# Shaping a minibinder against a UspA domain

The target was a bacterial UspA domain-containing protein.

Target sequence: MTILVAYVPRPEGQAALDKGIEIATRRNERLVVVNAGPGGRQEDPSLINGYEAERVEERLSALPIQAEFKQFVRGKSAIEEIEEMVEQLQVSVLIIGLRKRSPVGKLLLGSMAQEILLNVPCPVLAVKAA

Starting binder: MKLEELIEEVIELFKELEKKGYEKDKKLPFIGDEGTFFVWSADQFEEAAEINEEEKFLENAKETVKELLKQ

All structures and binding effects described here came from prediction rather than measurement.

## The binder's second strand and second helix

The first step, I31K/Q44N, had a detrimental effect on predicted affinity. Binder I31, in the first strand, had made no steady target contact, while Q44, in the second helix, had rested against the target's C122 and P123. The variant could not be placed reliably on the target, so neither change could be singled out. The starting binder remained the working design.

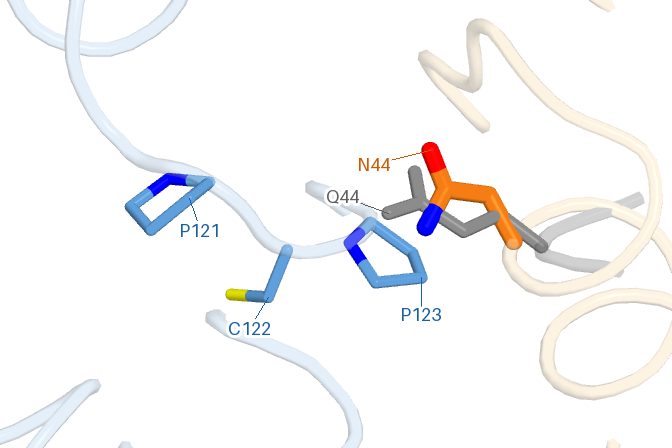
Q44N beside target P121, C122 and P123, with the old side chain in gray, the new one in orange and target residues in blue. Only one of the repeated predictions is pictured each time, with dashes for its possible hydrogen bonds; the text follows the consensus of the predictions, so the two can differ.

With F37A/F38V/E47K in place, the binder was predicted to fall far short of the working design. In its second strand, F37 had lain against target L125, and F38 had covered target L117 and A126 while pairing its backbone with V124. Binder E47 had only grazed the target. No dependable pose emerged, but shrinking both rings plausibly stripped hydrophobic contact from the paired strand.

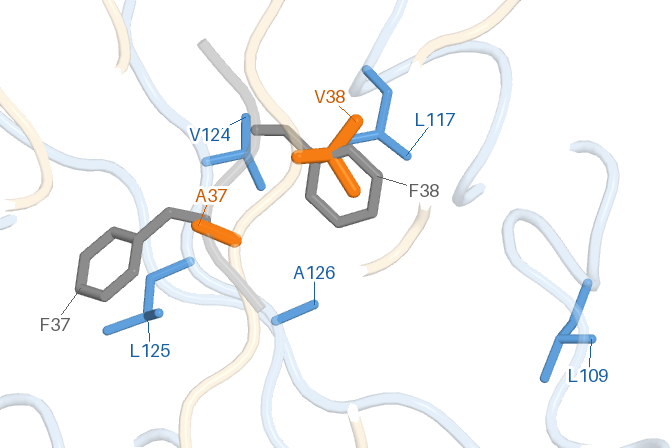
F38V and F37A near target L117, V124, L125 and A126.

For F37L/E47K, the computed verdict was worse binding. Leucine kept a hydrophobic side chain where the binder had met target L125, and lysine reversed a charge near target S92 and P123. The binding geometry was again uncertain, leaving the cause unresolved.

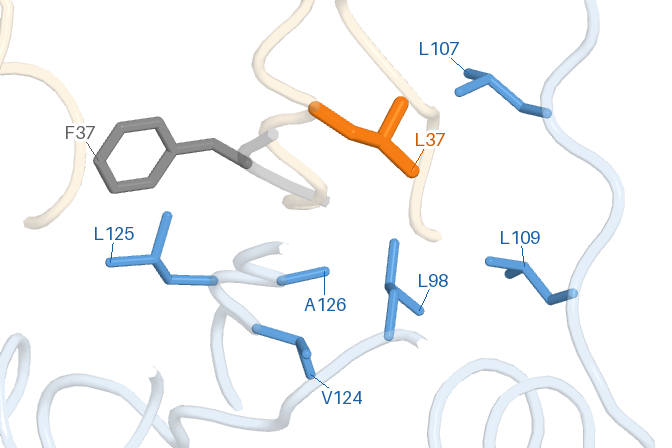
F37L near target V124, L125 and A126, with the variant laid onto the earlier design's pose.

F38L/Q44R/E50S probably impaired binding, according to the prediction. The changes removed the ring over target L117 and A126, put a charge beside target C122 and P123, and took away the acid that had formed a salt bridge with target R27. Without a trustworthy pose, any of these could have been responsible.

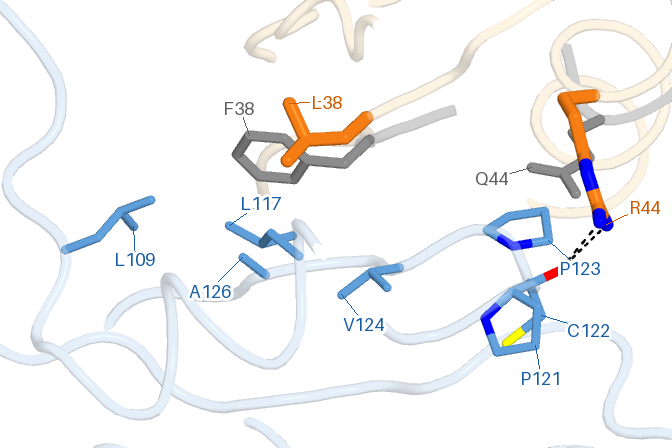
F38L and Q44R near target L117, C122, P123 and A126.

## The target's proline loop and neighboring hydrophobic surface

The expected effect of Q44M/E47I on affinity was beneficial. Binder M44 kept the glutamine's contacts with target C122 and P123 and also reached P121, while I47 settled against target P123, which the glutamate had only brushed. Proline rings offer nonpolar surface, which may have suited the new side chains. Both changes entered the working design.

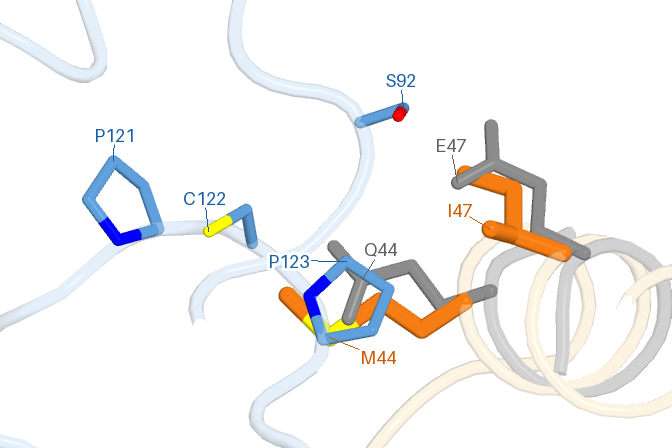
Q44M and E47I beside target S92, P121, C122 and P123.

Carrying G35I/I51V, the binder underperformed the new working design by a wide predicted margin. Binder G35 had lightly touched target L125, A126 and V127, and I51 had nestled against target I23, R27 and V93. Crowding at the strand or lost reach from the helix could have explained the drop, though the variant gave no reliable pose to check.

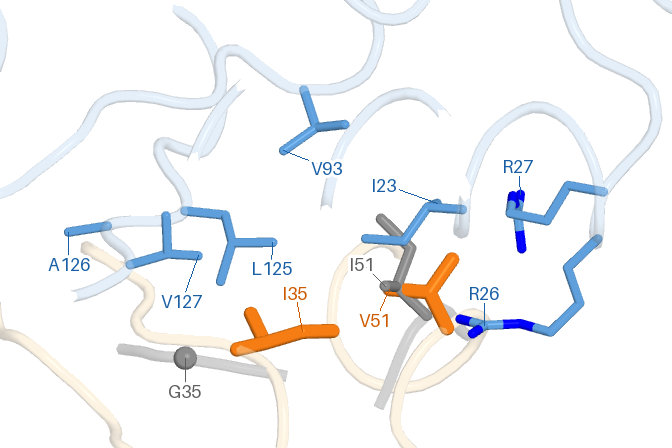
I51V and G35I near target I23, R27, V93 and L125 to V127, with the variant laid onto the earlier design's pose.

The modelled verdict on E23K/F37M/W40N was improved binding, and all three changes were kept. Binder M37 lay against target L125 as phenylalanine had, so that contact did not require a ring. Binder positions 23 and 40 had no steady target contact just before or after this step. Elsewhere, binder I47 gained contact with target S92, and E50 a backbone hydrogen bond to target R27, but no single change could be credited.

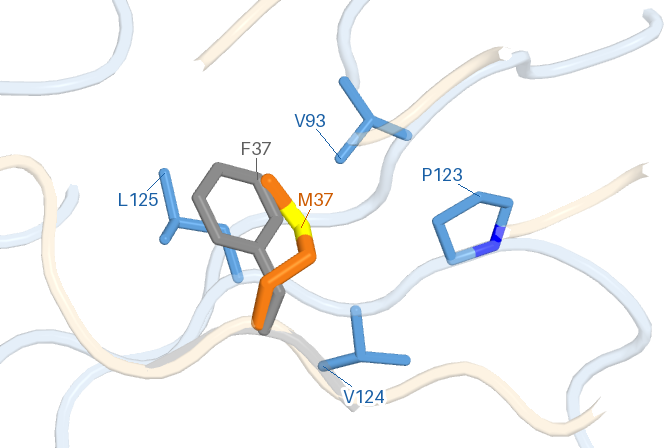
F37M among target V93, P123, V124 and L125.

M44N/N52M/E53T was predicted to improve binding, and the variant became the working design. Binder N44 traded methionine's broader packing for a hydrogen bond to the backbone of target P121, while staying against P123. Binder M52 only skimmed target L125, and T53 made no lasting contact. Binder A48 also met target P123, and E34 shifted its packing from target L125 to K19. An amide satisfying a backbone carbonyl may have helped, though it was not tested alone.

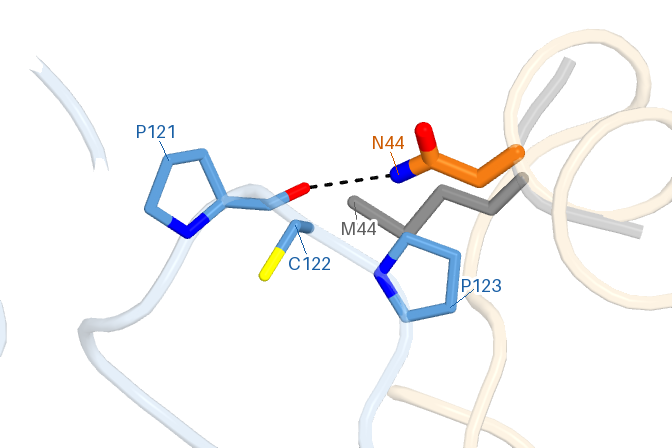
M44N beside target P121, C122 and P123.

## The rim of the interface

The effect of D25R/E34N/F38A on computed affinity was severely detrimental. Binder E34 had formed salt bridges with target K19 and R26, whereas neutral N34 offered only a hydrogen bond to K19. Binder A38 preserved the backbone pairing with target V124 but lost the ring's contacts with L107, L117 and A126. Binder position 25 stayed at the fringe of target L118. Lost charge pairing and lost packing were both likely contributors.

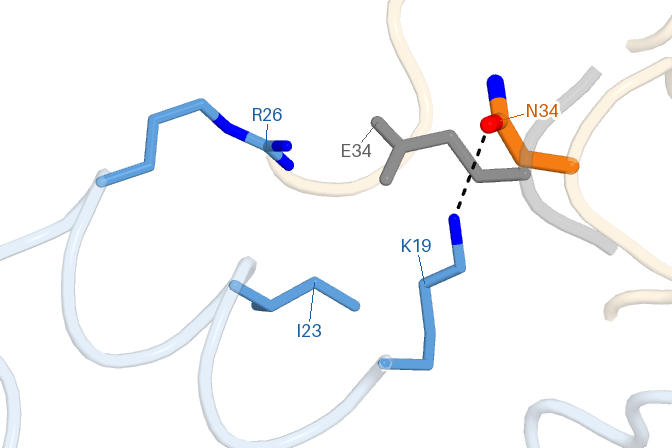
E34N facing target K19, I23 and R26.

With I31K/K62R in place, the binder outperformed the working design in the prediction and replaced it. Neither position, in the first strand and third helix respectively, engaged the target before or after, so the contacts did not explain the gain. The binder now carried both K31 and N44, the pair that had fared worse in the first step, suggesting that their effect depended on the surrounding sequence.

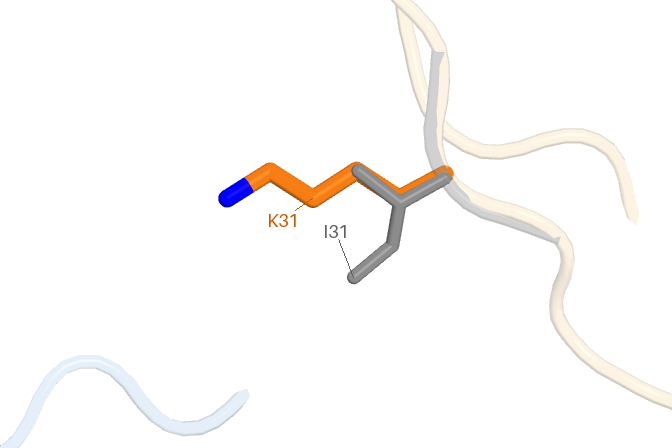
I31K in the binder, with no target residue close enough to be drawn.

For I51Y/T53S, the predicted verdict was weaker binding. Binder I51 had fitted against a hydrophobic cluster of target M1, I3, I23 and V93. Tyrosine lost M1 but reached target R27 and hydrogen bonded to E29 and S92, while binder position 53 remained out of contact. The added polar bonds may not have repaid the cost of fitting a larger ring, and the pair was dropped.

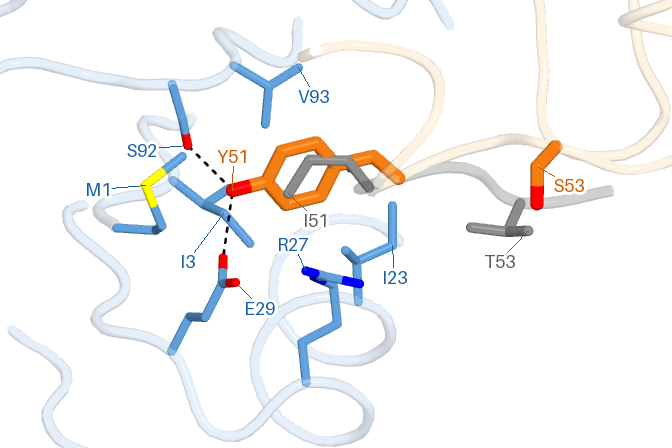
I51Y and T53S near target I3, I23, R27, E29, S92 and V93.

D25K/N44L/E50K probably made little difference to binding, as modelled, and the working design stood. Binder K25 leaned on target L118, and L44 exchanged the hydrogen bond to target P121 for contact with C122. Binder K50 kept the backbone hydrogen bond to target R27 but left M1. Gains and losses may have cancelled.

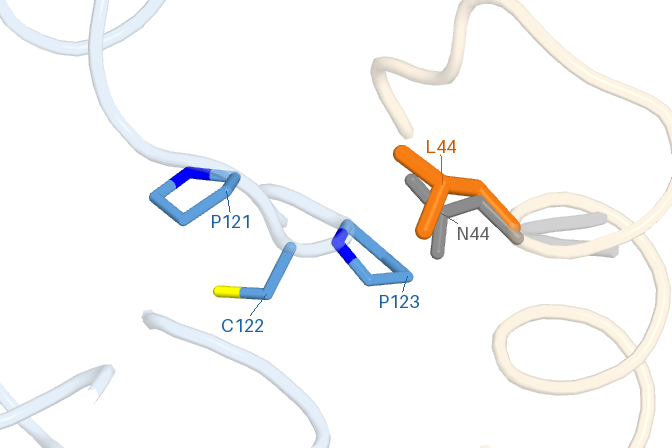
N44L beside target P121, C122 and P123.

I7K/K27T had a detrimental effect on expected affinity. From a binder loop, K27 had hydrogen bonded to the backbone of target L117 and V120 while lying along L117 and V124. The much shorter threonine scarcely reached L117, a plausible source of the loss. Binder position 7 did not contact the target, although a charge there might have disturbed the binder's own fold.

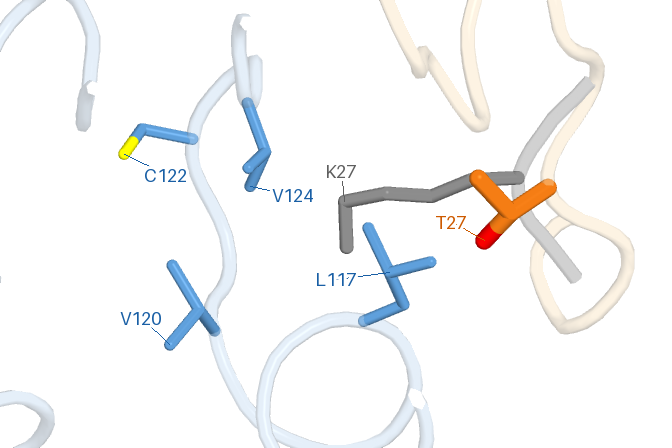
K27T near target L117, V120, C122 and V124.

## The paired strand and its flanking contacts

With M37N/I47L, the binder was computed to perform far below the working design. Binder M37 had covered target L125, and I47 had sat against target S92 and P123, but neither replacement held a steady contact. The pose shifted, and binder E34 lost its salt bridge to target K19. A polar amide was probably a poor partner for target L125, though leucine's different branching could also have mattered.

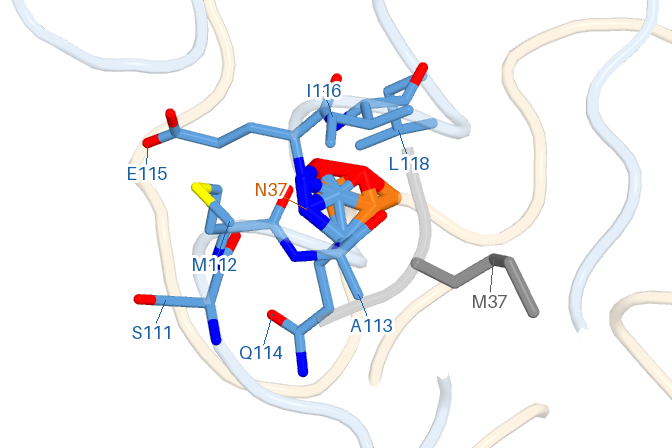
M37N with target S111 to I116 and L118, the old binder laid onto the new pose.

The verdict on F38N/E50D was worse predicted binding. Binder N38 retained the backbone pairing with target V124, added a hydrogen bond there and still touched L117, but lost A126. Binder D50 gained a salt bridge with target R27 while losing M1, as did binder I51. The new polar bonds apparently did not make up for reduced hydrophobic cover.

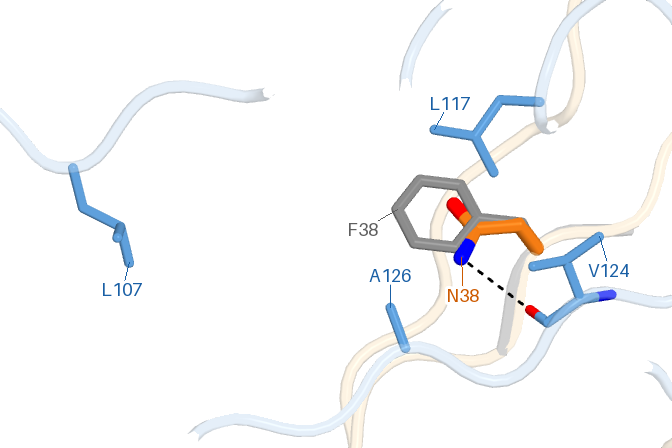
F38N among target L107, L117, V124 and A126.

D25Q/I47M was expected to impair binding and was not kept. Binder M47 met target S92 and P123 just as isoleucine had, and Q25 only grazed target L118, so the local contacts explained little. Farther away, binder E34 lost its salt bridge with target K19, which may have contributed.

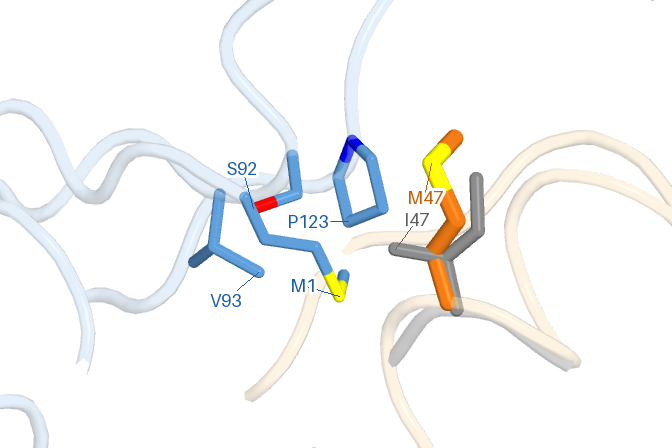
I47M near target M1, S92, V93 and P123.

## The assembled interface

The best design was the one reached with I31K/K62R, and it was predicted to bind far better than the starting binder. Altogether it carried E23K/I31K/F37M/W40N/Q44N/E47I/N52M/E53T/K62R.

Final binder: MKLEELIEEVIELFKELEKKGYKKDKKLPFKGDEGTMFVNSADNFEIAAEIMTEEKFLENARETVKELLKQ

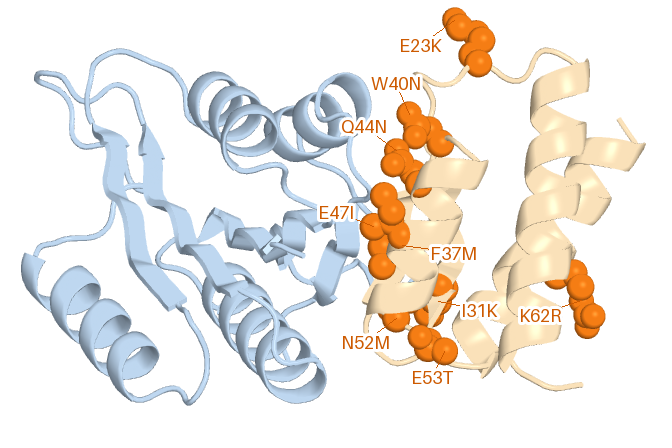
The whole final complex, with the target in pale blue, the binder in pale orange and side chains that differ from the start as orange spheres.

The predictions favored a binder that paired a strand with the target's, joining the backbones of binder T36 and F38 to target A126 and V124. Hydrophobic side chains accompanied that pairing: phenylalanine at binder position 38 over target L117 and A126, and methionine at 37 against target L125. In the binder's second helix, the preferred designs had isoleucine at 47 against target P123 and at 51 against the cluster around target I23 and V93. Binder position 44 was more tolerant, accepting either nonpolar packing or, in the best design, an asparagine bonded to the backbone of target P121. At the rim, the predictions favored a long lysine at binder position 27 to reach the target backbone, and an acid at 34 to pair with target K19 and R26.

They disfavored variants with small or polar residues at binder positions 37 and 38, bulk at 35, a short side chain at 27, a neutral one at 34, or substitutes for the isoleucines at 47 and 51. Because every change was made alongside others, these preferences remained inferences about individual positions.